Substitutions in a minibinder against limonene-1,2-epoxide hydrolase

A tryptophan on a strand, lying near a helix rich in leucine, alanine and valine, marks this site on limonene-1,2-epoxide hydrolase from Actinomycetes. The starting design is a helical minibinder of 70 residues that meets the site mainly through its first helix.

Target sequence: MTDAPTEIQAVTDFLEALEALDVDHALSFTAPGIVYQNVPLPPARGREAVERTLRAMARYGTGFEARVHHIAANGPVVLTERTDVLVAGPWRAEFWVCGTFEVHDGKITLWRDHFDWATLLAASARGVARAALTRLGR

Starting design: SGEEITLEALKPFAAFWLIIFVQAAEASGNRTKESEEKFKKFLVDVAKPFLGDNEELLKRFEDFIDDFLQ

Predicted complex (target, then binder):
Amino acid sequence: MTDAPTEIQAVTDFLEALEALDVDHALSFTAPGIVYQNVPLPPARGREAVERTLRAMARYGTGFEARVHHIAANGPVVLTERTDVLVAGPWRAEFWVCGTFEVHDGKITLWRDHFDWATLLAASARGVARAALTRLGR
Amino acid sequence: SGEEITLEALKPFAAFWLIIFVQAAEASGNRTKESEEKFKKFLVDVAKPFLGDNEELLKRFEDFIDDFLQ
Repeated sequence: MTDAPTEIQAVTDFLEALEALDVDHALSFTAPGIVYQNVPLPPARGREAVERTLRAMARYGTGFEARVHHIAANGPVVLTERTDVLVAGPWRAEFWVCGTFEVHDGKITLWRDHFDWATLLAASARGVARAALTRLGR
Repeated sequence: SGEEITLEALKPFAAFWLIIFVQAAEASGNRTKESEEKFKKFLVDVAKPFLGDNEELLKRFEDFIDDFLQ
């Protein structure tokens, strides 16, 4: 019998499941009342709302990376500094993000990401240009 | 054509932003025909420089957005 995962381990396992594009596995680390927010947009509330978002991402994406630079916990609160990479076929967008998680009873109850929206828009648009130029160069 | 390859890269760009839009619009109760049309116009404006004057590919991009939002 193993101890329940630490708060850091729950977040790490969740991010690894997302990297595997395994939506069911990722959702297994979430609480029914999870709140997911990309600040300052309104949060998505409840596991069903998170599931719809994750399944859409997996439907249209072919890869995801969450390169964790720093991770630390203070009780139930887990803070991460990451570089996230979104991949869909030839399209790729990379951005820096700081995320706050809360973990209670081994389940994530809050997933709140902060990032620069102008940087993300630019990265996603550059992804189109890079994909187009790469294919033309072949 | 190289423009068709560009369209295939524009689709995941649009899908990503449409997912964000739908999530936020539904959470705020602001998912209306008006808000969807405004966001679609934003995506089309971003796409135009990549697709140039190819009206057929631009229409296919618009159709992709319409299908996503149905």

All structures and outcomes here come from computation, and none has been measured in an experiment. Each candidate makes one substitution in the binder and is compared with the incumbent, the best design so far.

1. Binder I19, in helix 1, rests against A56 and M57 of a target helix. What happens when I19V removes one carbon from it? Result: The candidate ranks worse and is set aside. V19 keeps target M57 but exchanges A56 for T53. The longer isoleucine probably fills this nonpolar patch more completely.

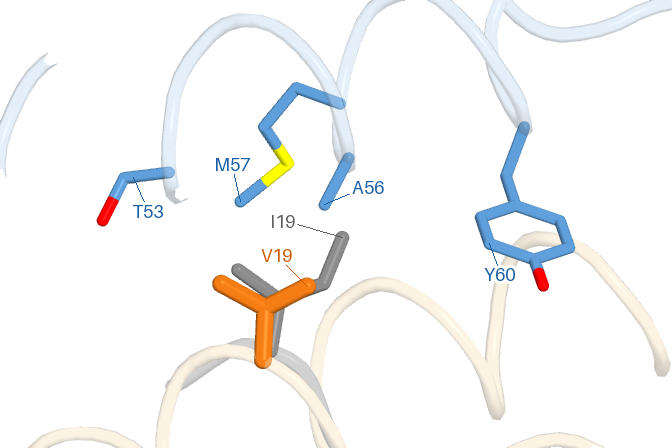
Binder substitution I19V, with the old side chain in gray, the new one in orange and target T53, A56, M57 and Y60 in blue. Only one of the repeated predictions is pictured each time, with dashes for its possible hydrogen bonds; only those that persist from model to model count as bonds in the text.

2. The methyl group of binder A9, in helix 1, touches target V128. How does A9W fare, with its large indole ring? Result: It comes out far behind in the prediction, so alanine stays. W9 meets target P90, W91 and A131, and the whole binder shifts. Binder P12 leaves target W91 for Y60 and T62, forming a backbone hydrogen bond to the latter, while binder I5 and L10 lose target R135 and V128, respectively. The ring apparently cannot fit without displacing the helix.

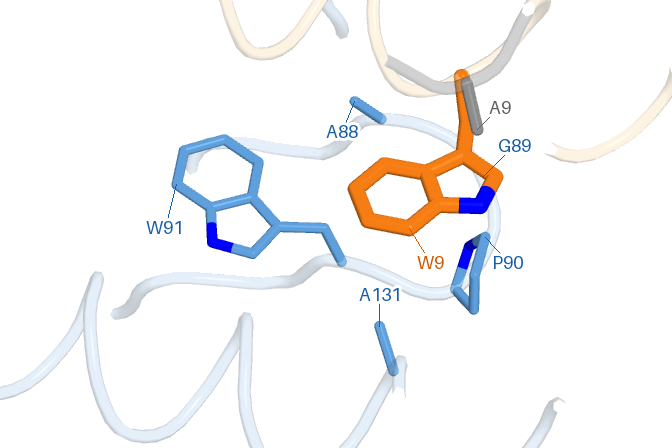
A9W, with the old binder laid onto the new pose, beside target A88, G89, P90, W91 and A131.

3. Binder F13, in helix 1, lies between the target's strand tryptophan, W91, and its helical residues L121, S124, A125 and V128. What follows from F13L? Result: The substitution is predicted to be severely damaging and is dropped. The binder can no longer be placed reliably, so there are no new contacts to inspect. Leucine is also hydrophobic, which suggests that the size and flat shape of phenylalanine matter in spanning strand and helix.

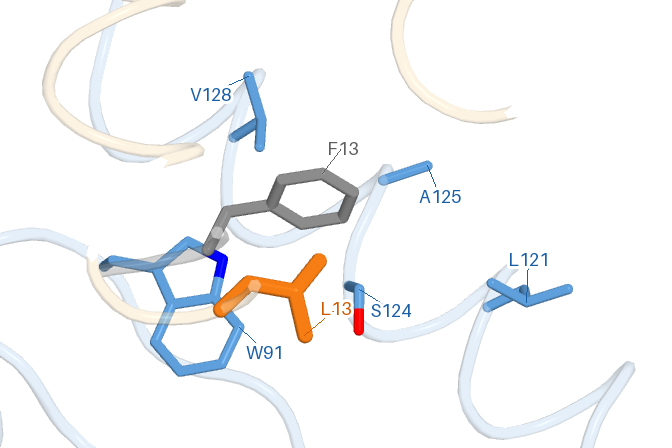
F13L shown with target W91, L121, S124, A125 and V128.

4. Late in helix 1, binder A27 touches P42 in a target loop. What is the effect of A27F? Result: This candidate is inferior by the score, and the incumbent stands. F27 reaches target P42, P43 and A44, but binder Q23 loses target A44 and binder F42 loses target L121. The ring may gain its place on the loop at the expense of the fit elsewhere.

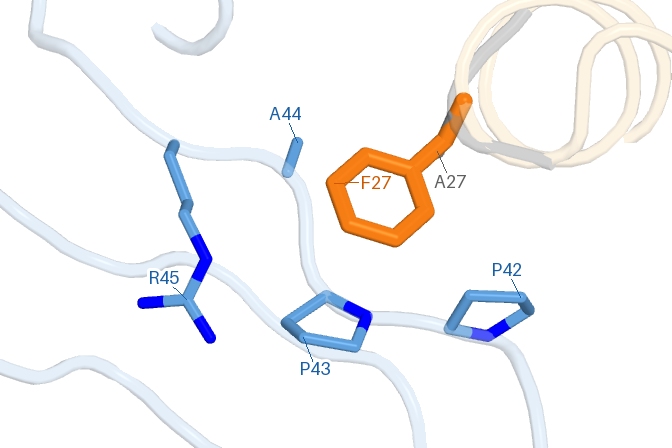
A27F next to target P42, P43, A44 and R45.

5. From helix 2, binder F50 leans on target V128 and A129. How does the hydroxyl added by F50Y affect the design? Result: It is expected to hurt and is not kept. Y50 retains both contacts and forms a hydrogen bond to the backbone of target A125. Elsewhere, binder E26 gains a salt bridge with target R52, and binder F42 loses target L121. The new bonds may not repay that loss and the cost of drawing a hydroxyl out of water into a nonpolar patch.

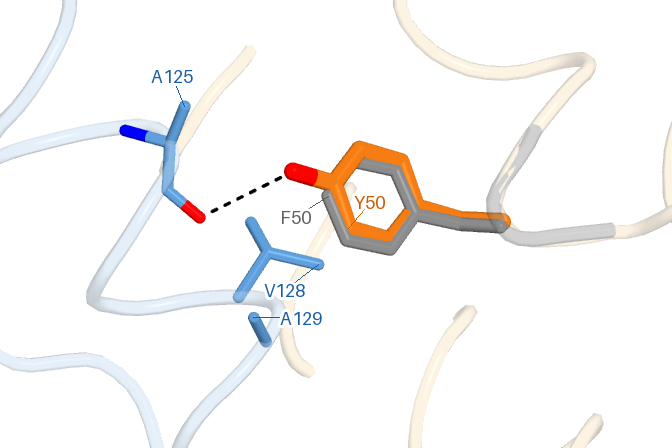
F50Y alongside target A125, V128 and A129.

6. Binder W17, in helix 1, nestles against target W117, L120 and L121 and forms a hydrogen bond to S124. Where does W17Y rank, given that tyrosine is also aromatic and a hydrogen bond donor? Result: It ranks worse, so tryptophan remains. Y17 keeps target L121 and both touches and bonds to S124, but it misses W117 and L120. Binder F13 loses target A125 and binder F42 loses L121, although the salt bridge from binder E26 to target R52 appears. The smaller ring seems to cover too little hydrophobic surface.

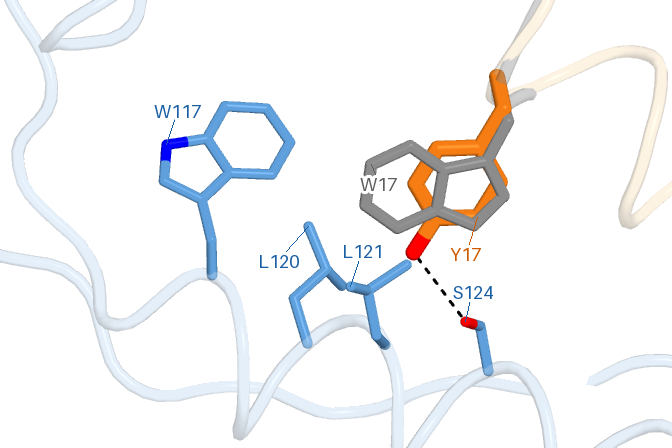
W17Y among target W117, L120, L121 and S124.

7. Binder F42, in helix 2, contacts target L121. What does a larger ring, F42W, do here? Result: The candidate comes out ahead in the prediction and becomes the incumbent. W42 has the same partner, target L121, and gains no other. The broader indole may cover that leucine better, though the contacts alone do not establish this.

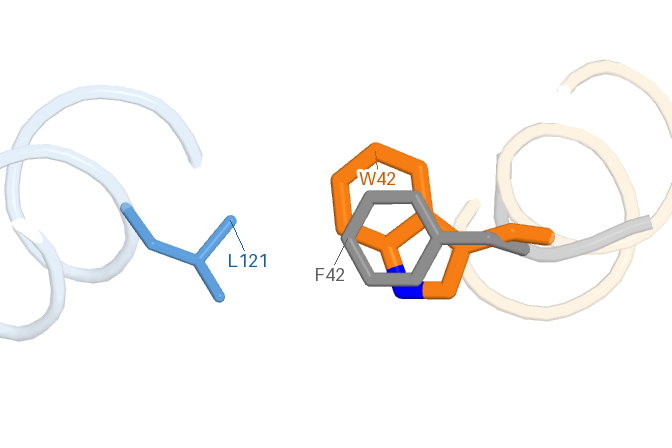
F42W beside target L121.

8. Binder P49, in helix 2, has no lasting contact with the target. What comes of P49N? Result: It is superior by the score, and the incumbent now carries F42W/P49N. N49 makes no consistent contact either, so the interface offers no direct explanation. Proline lacks the backbone NH used in helical hydrogen bonds, and replacing it may let the helix settle better around neighbouring binder F50.

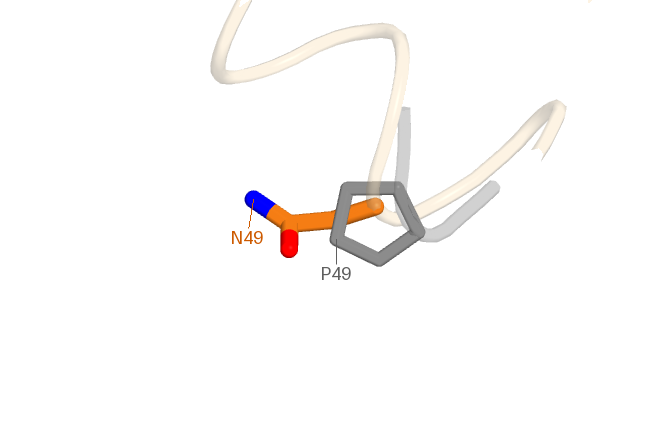
P49N, with no target residue near enough to be drawn.

9. In the incumbent, binder I5, early in helix 1, meets target A131 and R135. How does the shorter side chain of I5V compare? Result: It is predicted to be tolerated, with about the same rank, and the incumbent is retained. V5 holds target A131 and gives up R135, which suggests that the arginine contact contributes little.

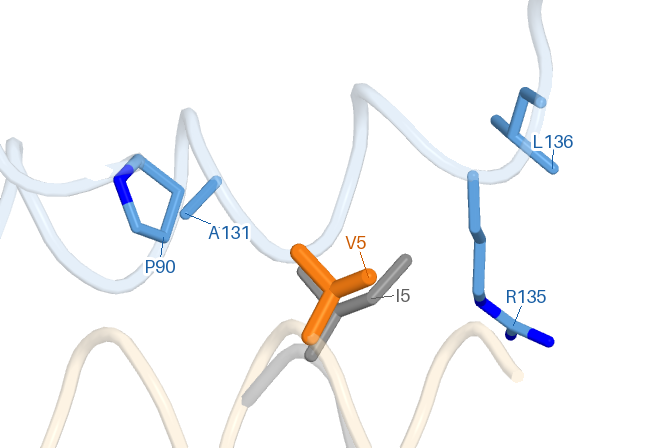
I5V near target P90, A131, R135 and L136.

10. Binder E8, in helix 1, only grazes P90 in a target loop. What happens when E8W replaces its charge with an aromatic ring? Result: The candidate comes out level in the prediction and is not adopted. W8 settles against target P90, while binder I5 loses target A131 and binder F16 loses target M57. The gain and the losses may cancel.

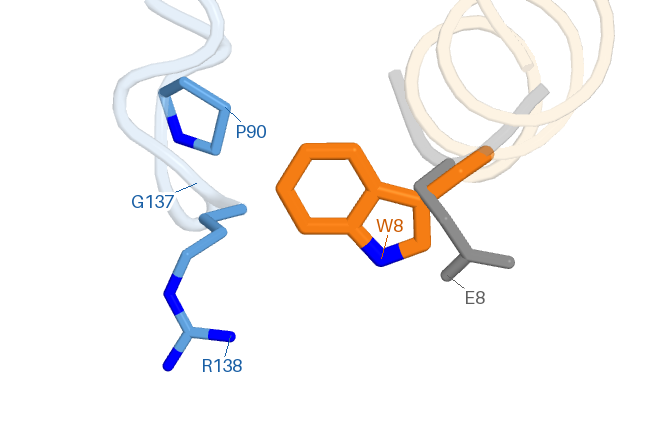
E8W with target P90, G137 and R138.

11. Binder A27 still sits against target P42. How does A27K, which is long, flexible and positively charged, fare there? Result: It comes out behind in the prediction, and alanine is kept. K27 still touches target P42. Binder Q23 leaves target A44 to form a hydrogen bond with T53, and binder E8 gains contact with target P90. Both phenylalanine and lysine pull Q23 off its partner, so a small residue seems to suit this spot by the loop.

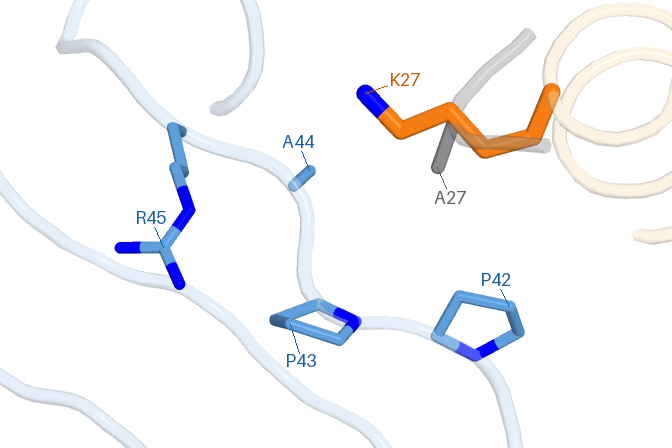
A27K beside target P42, P43, A44 and R45.

12. Binder L10, in helix 1, lies against target V128. What is the effect of removing its side chain with L10G? Result: The candidate ranks about the same, leaving the incumbent in place. G10 hardly reaches target V128, binder I5 moves from target A131 to A132, and binder F50 loses target A129. Leucine may be dispensable because binder A9, F13 and F50 also cover V128.

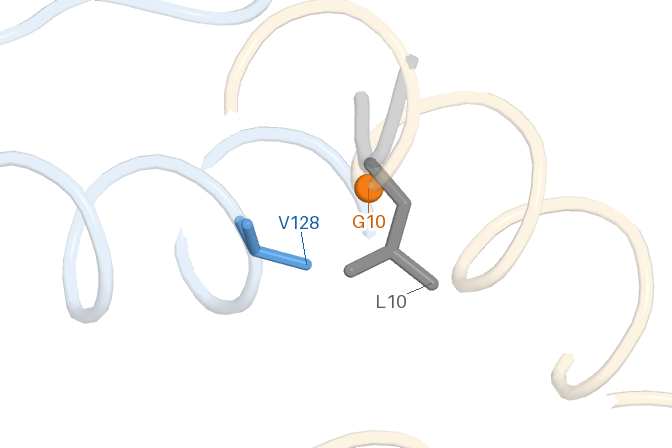
L10G and target V128.

13. Binder A9 remains in contact with target V128. What does A9R do, with a side chain more flexible than tryptophan's? Result: It is expected to hurt badly and is rejected. No dependable arrangement of the complex emerges, so the arginine's contacts are unknown. Two chemically different large residues have now fared poorly here, which points to a lack of room. Burying a charge could add to the cost.

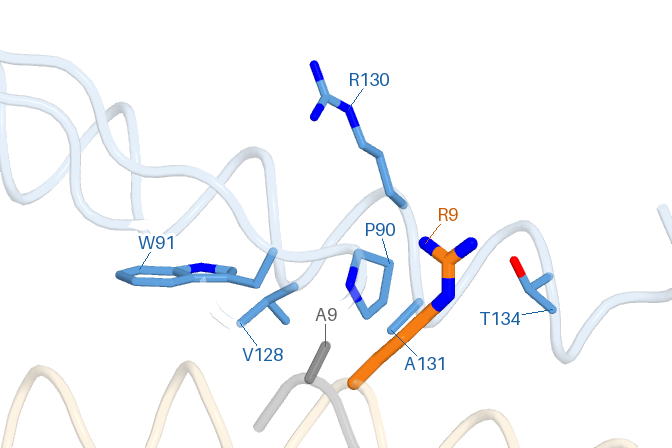
A9R shown with target P90, W91, V128, R130, A131 and T134.

14. Binder P12, within helix 1, touches target A88 and W91. How does P12A compare with the incumbent? Result: The substitution is predicted to be advantageous and is carried forward. A12 keeps target W91 but not A88, binder E8 gains contact with target P90, and binder F16 loses target M57. These exchanges do not clearly account for the gain. Alanine favors a helix and may steady the turn that carries binder F13.

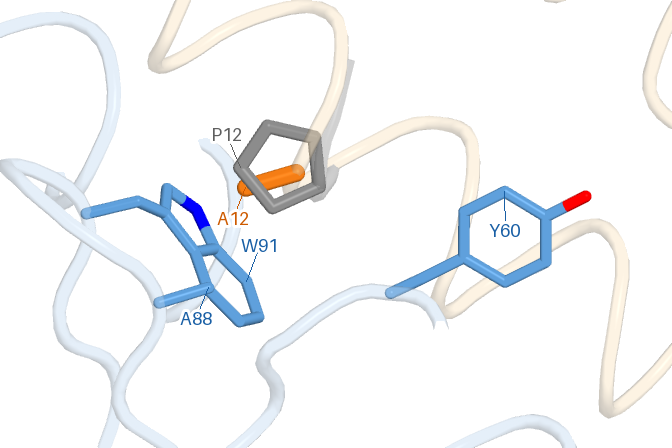
P12A near target Y60, A88 and W91.

15. Binder W17 still contacts target W117, L120 and L121, with its hydrogen bond to S124. What follows from the purely aliphatic side chain of W17L? Result: The candidate is far inferior by the score and is discarded. L17 retains only target L121, and the hydrogen bond is gone. Binder T6, A9 and F13 also lose target A132, V128 and L121, respectively. Taken with the smaller setback from tyrosine, this suggests that both ring area and the hydrogen bond count.

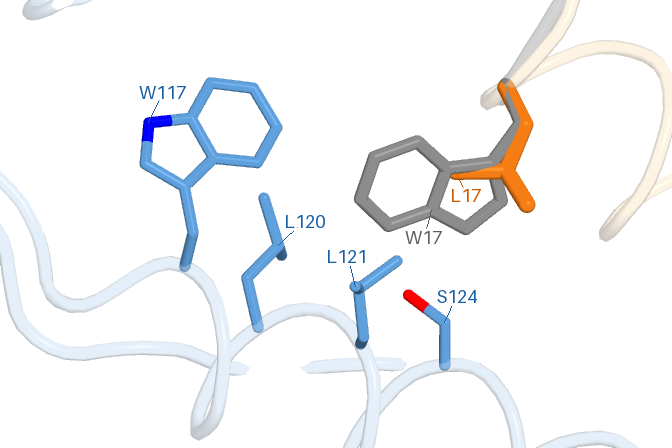
W17L among target W117, L120, L121 and S124.

16. Binder E26, in helix 1, forms a salt bridge with target R52 in the incumbent. What happens with E26W? Result: The two designs are about equal by the score, so glutamate stays. W26 lies against target R52, and binder A24 loses target L41. An aromatic ring can pack along an arginine, which may make up for the lost charge pair, or the pair may simply be worth little.

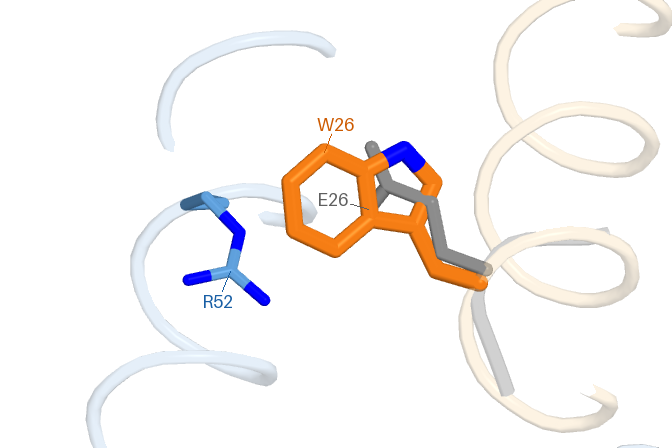
E26W next to target R52.

17. Binder G2, at the start of helix 1, just brushes target R135. How does adding a methyl group through G2A affect the design? Result: It is expected neither to help nor to hurt, and the incumbent is unchanged. A2 makes the same faint contact, probably lying too far out on the rim for a methyl group to matter.

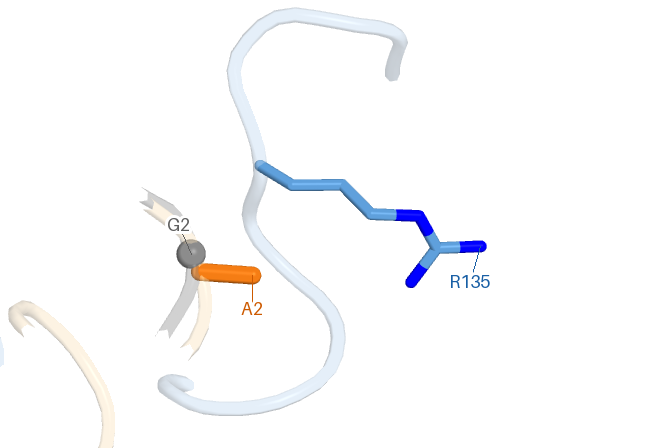
G2A near target R135.

The best design overall carries P12A/F42W/P49N. It ranks far better than the starting design, and its interface is predicted with confidence.

Final design: SGEEITLEALKAFAAFWLIIFVQAAEASGNRTKESEEKFKKWLVDVAKNFLGDNEELLKRFEDFIDDFLQ

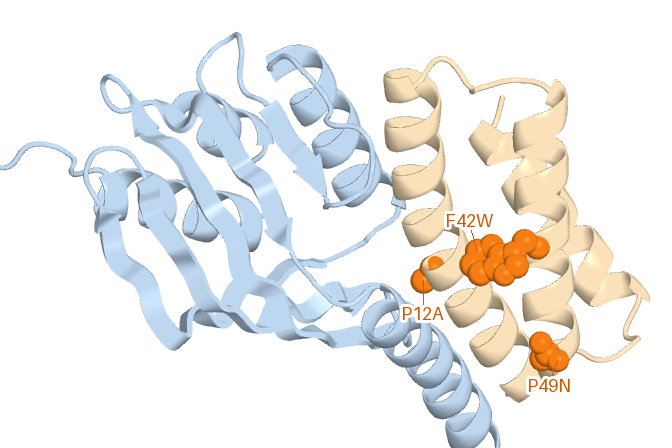
The whole final complex, with the target in pale blue, the binder in pale orange and the side chains of P12A/F42W/P49N as orange spheres.

For this target, the predictions favor a largely hydrophobic helical face with aromatic residues at its centre. Binder F13 spans target W91 and the helical stretch from L121 to V128, while binder W17 covers target W117, L120 and L121 and forms a hydrogen bond to S124. Around them, the preferred binder residues are isoleucine at 19 against target A56 and M57, tryptophan at 42 against target L121, and phenylalanine at 50 against target V128 and A129. Binder F16 and I20 add to this core, and binder F64 and F68 meet target Y60, but these positions are untested.

The predictions also favor alanine at binder positions 9 and 27, and alanine at 12 and asparagine at 49 in place of helical prolines. Positions 2, 5, 8, 10 and 26 each accept the one substitution tried, without clear gain. By the same predictions, the things to avoid are bulk at 27 and especially at 9, smaller side chains at 13, 17 or 19, and a hydroxyl at 50, even when it brings a new hydrogen bond.